The target is a SnoaL-like protein from Microbacteriaceae.

Target sequence: MILSFRTVSRLVGPQEVRLAKRTRDLVMTREQVMGRKLESNELPAAVEGFVDAWQGREADRVEGLFAQHAVVSDQGETHRGRDEIRAWIQKEIDLYTTTLTFLRAREVDGMVGASYRLEGDFPGGVAELEYQFHLDEDGRIVQLDFAPAQAA

Starting binder sequence: DLERKLKENIEDFRDFSRILVSWMKKAAKSGNIKELKKLVKKYKKGRDYFLEVSDQLLEEMEKQ

A model of the two together, with the target as the first chain:
């Protein structure tokens, strides 16, 4: 139990909860029920690519990460489709220089919440945000929303 | 060690809950009742799992 402390969730007791006693459901794993905690190197390719392109200020590299009819909602504005999304990203990176530090992430089916600490020349200079992705079956971003990272 | 596992269970459920509640709010706002029902059903399973694991860990802690 000793040297390698990196574990994918090692619950004491059953990895699977027997829901059948109460609901007549099949026995389900922790991952099937509560999703999977992700480290930064386990982010879905589209999510990692988006963050890398954003921090690298490479707006052109994000177009293929989004589904054709994807939607980004930011600060009450909605950007629909790859052209509008690329223009939005270009505007954001032109406006501010931002460094992103990974905090935590979880995937529940195609819903990915990834939280980052943002530091930069925007008002306030520091923020913690959760990027809320919904991915399709091909792993492309179909929707991206933002929320404060600290929700008690 | 049991205390650590309980803390991890709580933190996992917290993060799971935030994701599900966020998408349930979006589904409700858009009137997508089919999606909302799907998300609520998934949330209930996560809640039940969280409670069952918590109960088992607490029982083991009481034996110490």
């Amino acid at each position: 139990m000793i040297l390698s402390f990196r574990t994918v969730s090692r619950l004491v007791g059953p990895q699977e909860v027997r829901l059948a006693k109460r609901t007549r459901d099949l026995v389900m794993t922790r991952e099937q029920v509560m999703g999977r905690k992700l480290e930064s190197n386990e982010l879905p390719a589209a999510v990692e690519g988006f963050v890398d392109a954003w921090q690298g200020r490479e707006a052109d590299r994000v177009e293929g990460l989004f589904a054709q009819h994807a939607v980004v909602s930011d600060q009450g504005e909605t950007h629909r489709g790859r052209d509008e999304i690329r223009a939005w990203i270009q505007k954001e990176i032109d406006l501010y220089t931002t460094t992103l530090t990974f905090l935590r992430a979880r995937e529940v089916d195609g819903m990915v919440g990834a939280s980052y600490r943002l530091e930069g020349d925007f008002p306030g200079g520091v923020a913690e945000l959760e990027y809320q992705f919904h991915l399709d079956e091909d792993g492309r971003i179909v929707q991206l929303d933002f929320a404060p990272a600290q929700a008690a | 060690d049991l205390e650590r596992k309980l803390k991890e269970n709580i933190e996992d459920f917290r993060d799971f809950s935030r994701i599900l509640v966020s998408w349930m709010k979006k589904a409700a706002k858009s009137g997508n009742i089919k999606e909302l029902k799907k998300l609520v059903k998934k949330y209930k399973k996560g809640r039940d799992y969280f409670l069952e694991v918590s109960d088992q860990l607490l029982e083991e802690m009481e034996k110490q």

All structures and binding effects here are predictions from computer models of the interface, and none is a measurement.

## Mutant 1: positions 12, 52 and 56

The binder's edits are D to P at position 12, E to Q at 52 and Q to H at 56. D12, in the first helix, forms salt bridges with target R30 and R106. In the second helix, E52 rests on target V17, and Q56 grazes G13 and P14.

The mutant is predicted to destabilize the complex. The binder shifts, with P12 against target R30, Q52 against L26 and H56 free. Proline cannot make the salt bridges and tends to distort helices, making it the likeliest culprit.

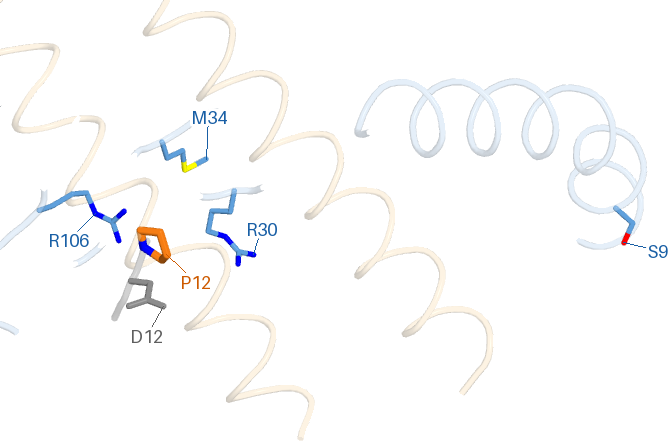
D to P at position 12 beside target R30 and R106, with the old side chain gray, the new one orange and target residues blue. The close-ups each come from a single predicted structure, whose polar contacts are dashed; the description keeps to bonds found in a majority of the models.

## Mutant 2: positions 19, 23 and 49

Here I goes to R at position 19, W to Q at 23 and Y to V at 49. I19 lies against target R106, V108 and G113, and W23 against M111, Q132, H134 and Q143. Y49 covers target V17, R30, V33 and M34 and hydrogen-bonds to the Q15 backbone.

Predicted affinity is much lower. R19 pairs with target E130, but Q23 loses touch and V49 moves to L26, T29 and R30. Giving up so much nonpolar surface probably outweighs the new salt bridge.

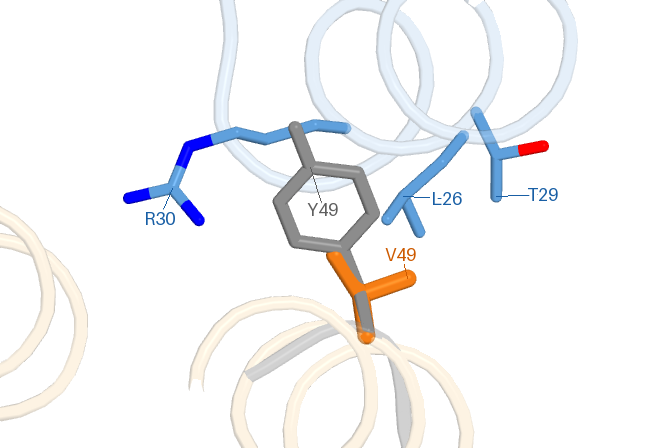
Y to V at position 49 near target L26, T29 and R30, with the old binder overlaid on the new pose.

## Mutant 3: positions 8, 15 and 20

The edits are E to Y at position 8, D to Q at 15 and L to F at 20. E8 brushes target R30, D15 brushes R104 and R106, and L20 nestles against V108 and M111.

This is predicted to destabilize the complex strongly. Y8 stays peripheral and Q15 hydrogen-bonds to target R106. F20 keeps target V108, but binder F16 and I19 lose it. The larger ring may displace its neighbours, and removing acids near target arginines may also cost something.

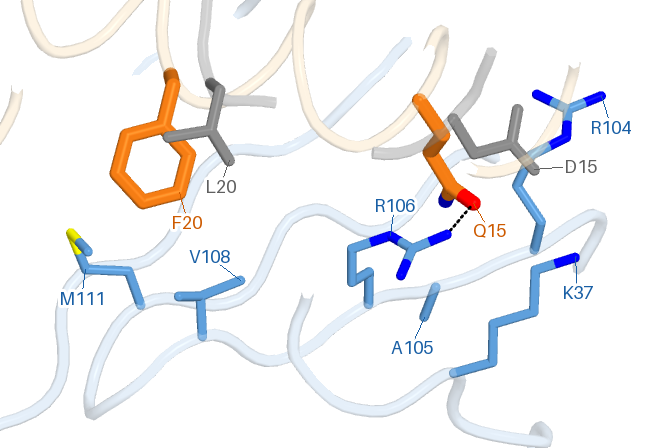
D to Q at position 15 and L to F at 20, with target R104, R106, V108 and M111.

## Mutant 4: positions 18 and 26

R becomes E at position 18, and K becomes R at 26. R18 pairs with target E130 and touches A151, though it sits near the like-charged R104. K26 hydrogen-bonds to target Q132 and pairs with D145.

Predicted affinity falls steeply. E18 makes no lasting contact, while R26 keeps the salt bridge to target D145 but loses Q132. Repulsion between the new glutamate and target E130 is a plausible cause.

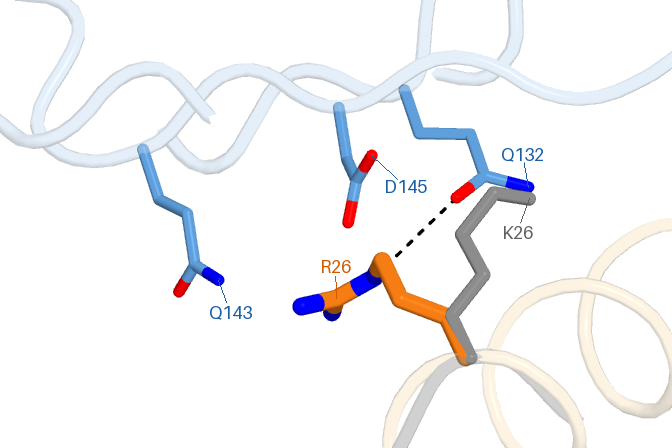
K to R at position 26 near target Q132 and D145, with the old binder overlaid on the new pose.

## Mutant 5: positions 23 and 44

This mutant has W to F at position 23 and K to E at 44. W23 sits against target M111, Q132, H134 and Q143, while K44 has no regular partner.

Predicted affinity is essentially unchanged. F23 keeps all but target Q143, and E44 stays free. The smaller ring seems sufficient here.

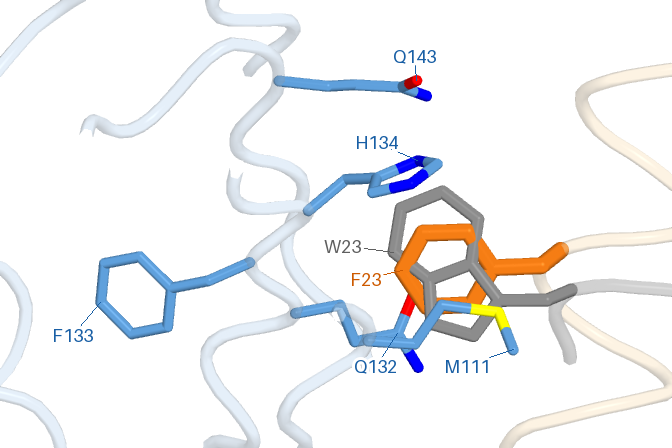
W to F at position 23, with target M111, Q132, H134 and Q143.

## Mutant 6: positions 23, 42 and 56

The edits are W to Q at position 23, K to R at 42 and Q to K at 56. W23 occupies the site by target M111 and H134, K42 pairs with D109, and Q56 skims G13 and P14.

The complex is predicted to be about as stable as before. Q23 hydrogen-bonds to target Q132, H134 and D145. R42 keeps its salt bridge and reaches the target backbone at Q32 and V33, while K56 is free. These gains may offset packing lost by binder I19 and L20.

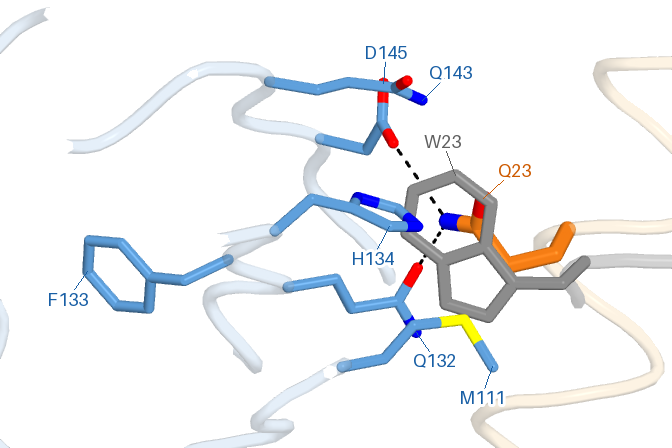
W to Q at position 23, with target M111, Q132, H134 and D145.

## Mutant 7: positions 12, 23 and 26

Now D goes to N at position 12, W to F at 23 and K to T at 26. D12 pairs with target R30 and R106, W23 lies by M111 and H134, and K26 engages Q132 and D145.

The mutant is predicted to stabilize the complex and becomes the running best, carrying all three edits forward. N12 hydrogen-bonds to target R106, F23 now also reaches V112 and G113, and T26 retains Q132 and D145, without the salt bridge. Binder R18 trades target E130 for the backbone of A151 and A152. Smaller side chains may let the helix settle closer, although F23 brought no gain in mutant 5.

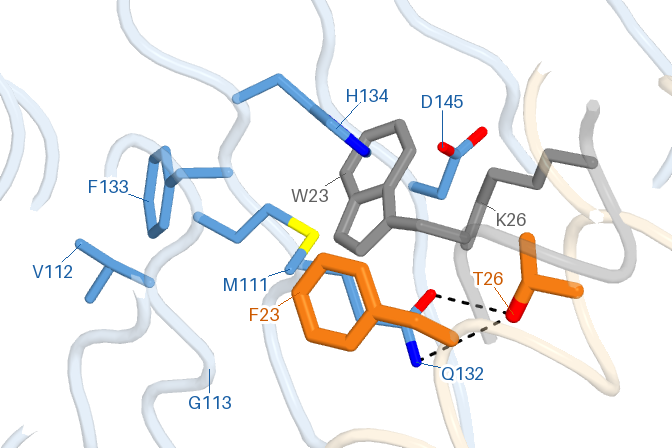
W to F at position 23 and K to T at 26, with target M111, V112, G113, Q132 and D145.

## Mutant 8: positions 13, 16 and 35

The edits are F to Y at position 13, F to R at 16 and E to D at 35. Both phenylalanines touch target M34, F16 also meets V108, and E35 hydrogen-bonds to H134.

Predicted affinity is far below that of the running best. Y13 and R16 keep those partners, R16 adds a hydrogen bond to the target's V33 backbone, and D35 switches to Q143. Placing a charge between greasy side chains is probably costly.

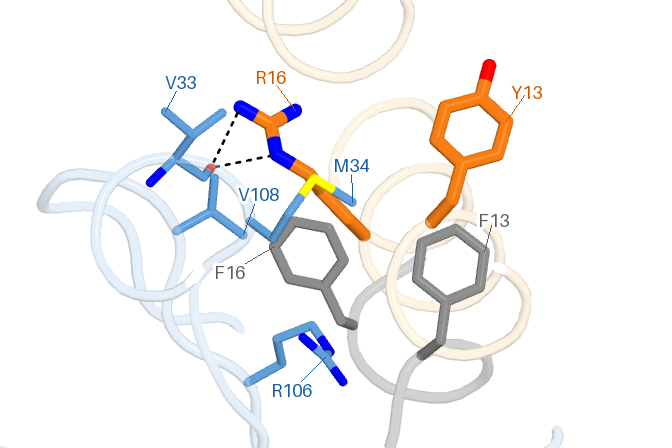
F to R at position 16 and F to Y at 13, with target V33, M34 and V108.

## Mutant 9: positions 16 and 35

F becomes Q at position 16, and E becomes N at 35. F16 spans target M34 and V108, and E35 bonds to H134.

A large destabilization is predicted. Q16 touches the same pair, while N35 only grazes target H134 and Q143. An amide likely makes a poor substitute for a ring on this nonpolar patch.

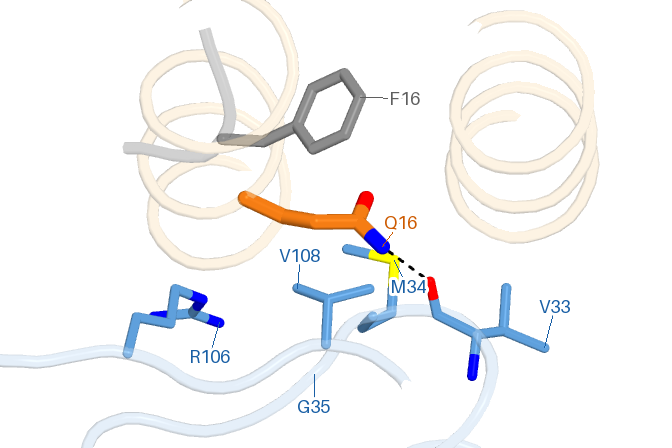
F to Q at position 16, with target M34 and V108.

## Mutant 10: positions 16 and 23

The edits are F to V at position 16 and F to L at 23. F16 lies on target M34 and V108, and F23 on M111, V112, G113, Q132 and H134.

Predicted affinity drops sharply. V16 exchanges target V108 for R106, and L23 retains only M111. Both remain hydrophobic, which suggests that size and shape matter too.

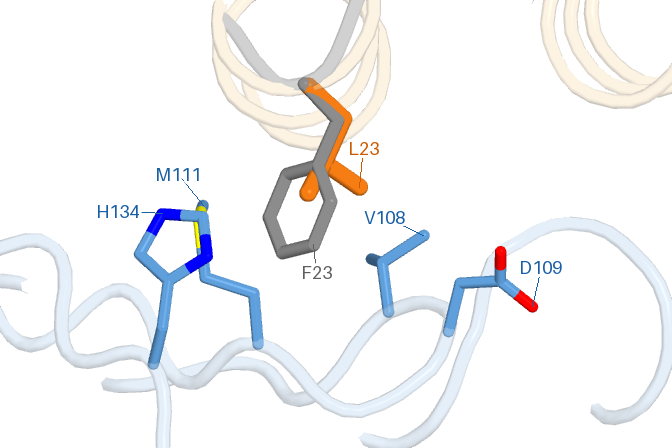
F to L at position 23 near target M111 and H134, with the old binder overlaid on the new pose.

## Mutant 11: positions 26, 39 and 46

Here T goes to Q at position 26, L to Y at 39 and G to W at 46. T26 contacts target Q132 and D145, L39 leans on M111, and G46 just meets V33 and M34.

The edits are predicted to destabilize the complex severely, and the binder cannot be placed reliably. With no contacts to read, one guess is that tryptophan overfills the space left by glycine.

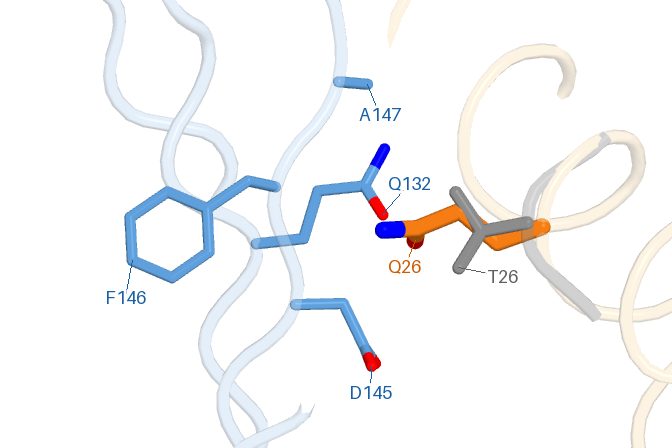
T to Q at position 26 near target Q132 and D145, with the mutant overlaid on the earlier pose.

## Mutant 12: positions 18, 35 and 39

The edits are R to Y at position 18, E to Q at 35 and L to G at 39. R18 bonds to the target backbone at A151 and A152, E35 bonds to H134, and L39 touches M111.

Predicted affinity holds about level, and the running best stays. Y18 only skims target Q150, G39 loses contact, and Q35 hydrogen-bonds to H134 and Q143. Either R18 and L39 contribute little, or Q35 compensates.

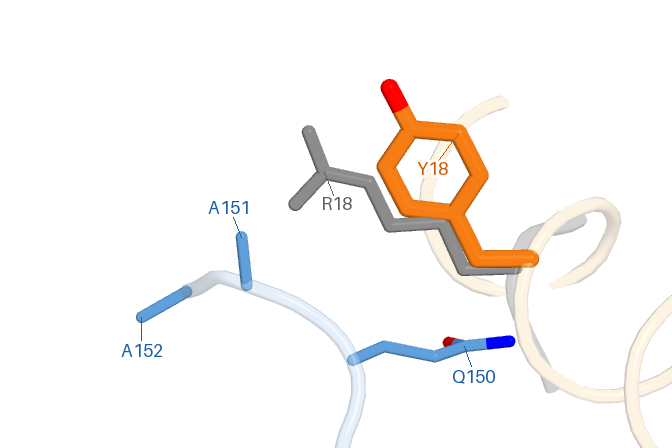
R to Y at position 18, with target Q150, A151 and A152.

## Mutant 13: positions 18, 23 and 52

R becomes H at position 18, F becomes N at 23 and E becomes F at 52. R18 holds the target's A151 and A152 backbone, F23 fills the site around M111, and E52 now pairs with R22 and touches L26.

Predicted affinity is much lower, and no trustworthy binding arrangement emerges. Since position 18 tolerated tyrosine, suspicion falls more on losing the F23 ring or the E52 salt bridge.

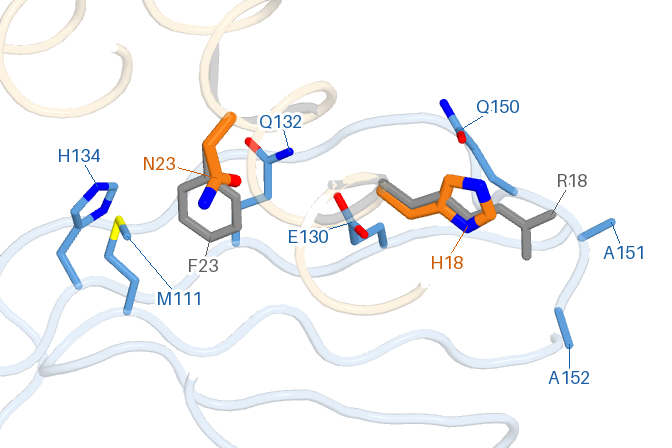
F to N at position 23 and R to H at 18 near target M111, Q132 and A151, overlaid on the earlier pose.

## Mutant 14: positions 16 and 52

This mutant has F to I at position 16 and E to N at 52. F16 sits on target M34 and V108, and E52 contacts R22 and L26.

The complex is predicted to be greatly destabilized. I16 keeps both partners, but the binder moves and its L20 leaves target V108. N52 touches target R22 without a salt bridge. That lost pairing or a poorer fit of branched isoleucine could be responsible.

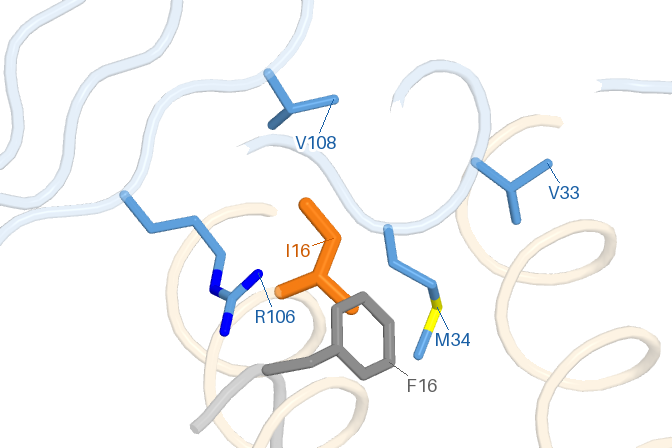
F to I at position 16, with target M34 and V108.

## Mutant 15: positions 23, 42 and 49

The edits are F to Y at position 23, K to R at 42 and Y to Q at 49. F23 reaches target V112 and G113, K42 contacts D109 and M111, and Y49 covers L26, R30, V33 and M34.

Predicted affinity plunges, and the binder's placement is uncertain. R42 was tolerated in mutant 6, so removing the Y49 ring or burying a hydroxyl at position 23 seems the likelier cause.

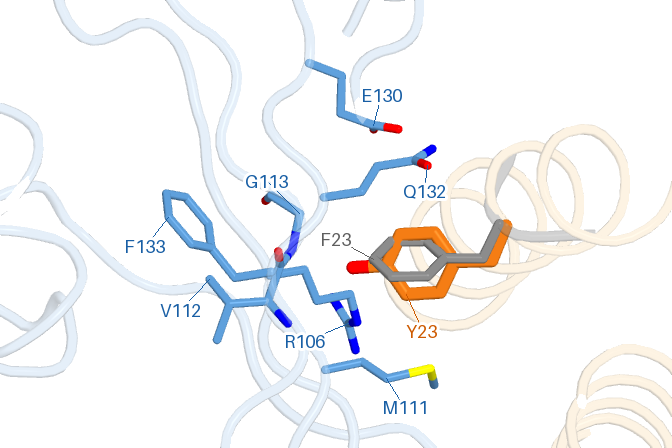
F to Y at position 23 near target M111, G113 and Q132, overlaid on the earlier pose.

## Mutant 16: positions 45 and 46

K goes to V at position 45, and G to W at 46. Both old residues lightly touch target V33, and G46 also brushes M34.

The pair is predicted to destabilize the complex heavily, leaving no dependable pose. This echoes mutant 11 and suggests there is no room for W46, though neither mutant isolates it.

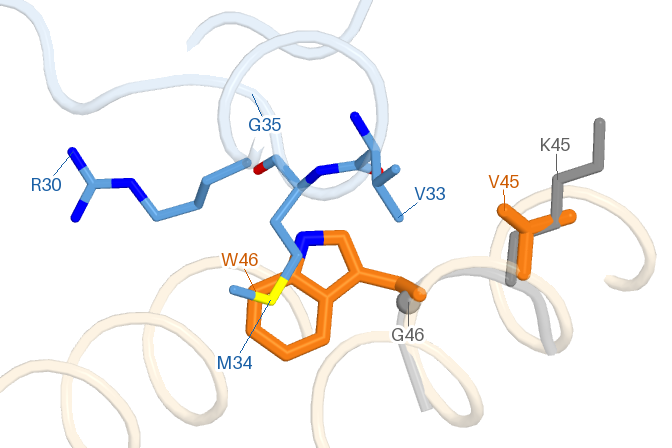
G to W at position 46 and K to V at 45 near target V33 and M34, overlaid on the earlier pose.

## Mutant 17: positions 35 and 45

The edits are E to A at position 35 and K to L at 45. E35 hydrogen-bonds to target H134, and K45 grazes V33.

Predicted affinity is higher, so both edits pass into the new running best. A35 loses contact, and L45 only brushes target L19 and V33. The binder shifts, letting its K42 hydrogen-bond to the target backbone at Q32 and V33. The edited residues' own contacts explain little, so the gain may come from this repositioning.

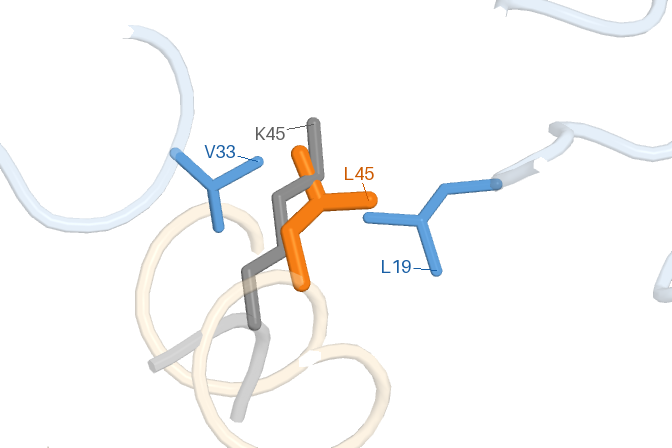
K to L at position 45, with target L19 and V33.

## Mutant 18: positions 8 and 20

E becomes R at position 8, and L becomes E at 20. E8 skims target R30, and L20 rests on V108.

Predicted affinity is far lower than the running best's. R8 has no partner, E20 scarcely reaches target V108 and M111, and binder N12 loses R30 and R106. A carboxylate probably suits this nonpolar patch badly, and R8 may repel target R30.

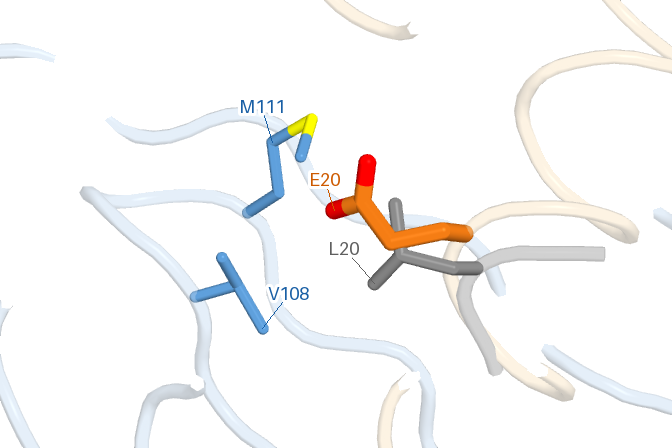
L to E at position 20, with target V108 and M111.

## Mutant 19: positions 16 and 39

The edits are F to N at position 16 and L to V at 39. F16 bridges target M34 and V108, and L39 touches M111.

The mutant is predicted to destabilize the complex. N16 keeps target M34 and bonds to the V33 backbone but loses V108, while V39 hardly reaches M111. As glycine was tolerated at position 39, the missing F16 ring is the likelier reason.

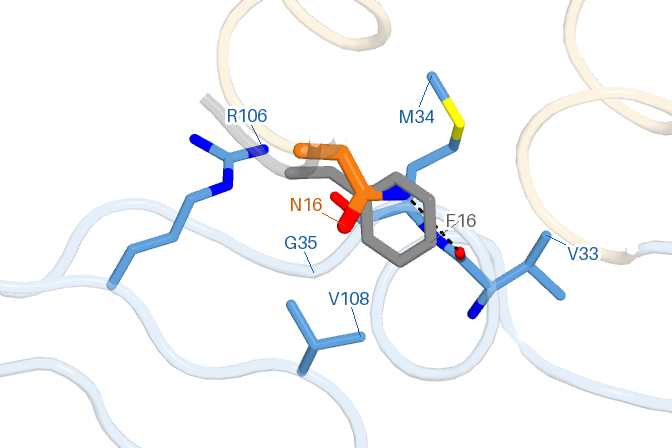
F to N at position 16, with target V33, M34 and V108.

## What this target wants

The best design overall is mutant 17, with higher predicted affinity than the start. It carries N12, F23, T26, A35 and L45.

Final binder sequence: DLERKLKENIENFRDFSRILVSFMKTAAKSGNIKALKKLVKKYKLGRDYFLEVSDQLLEEMEKQ

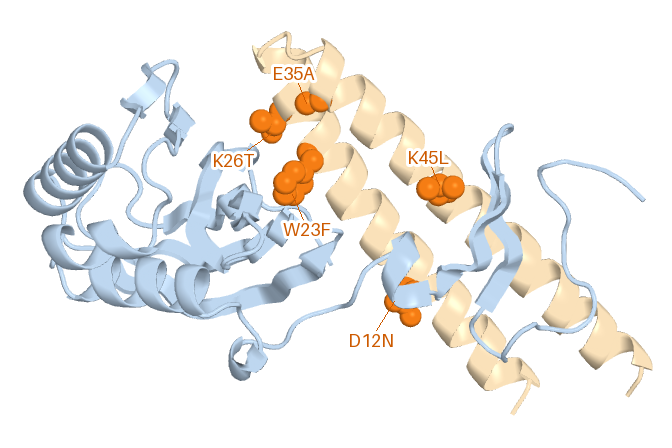
The final complex, with the target pale blue, the binder pale orange and the side chains that differ from the start as orange spheres.

The predictions favor a nonpolar core, though every mutant combined edits, so individual roles remain inferences. Binder F16 spans target M34 and V108, flanked by F13, I19 and L20, while Y49 covers V17, R30, V33 and M34. Every mutant replacing F16, L20 or Y49 has lower predicted affinity. Position 23 fares best with phenylalanine against target M111 to G113, although tryptophan serves, and glutamine can when it finds hydrogen bonds.

Around that core, the predictions favor polar partners: binder N12 for target R106, S22 and T26 for Q132, and K42 for D109 and the Q32 and V33 backbone. Positions 35 and 39 look more forgiving. The things to avoid are charges at binder positions 16 and 20, proline at 12, an acid at 18 near target E130, and bulk in place of G46.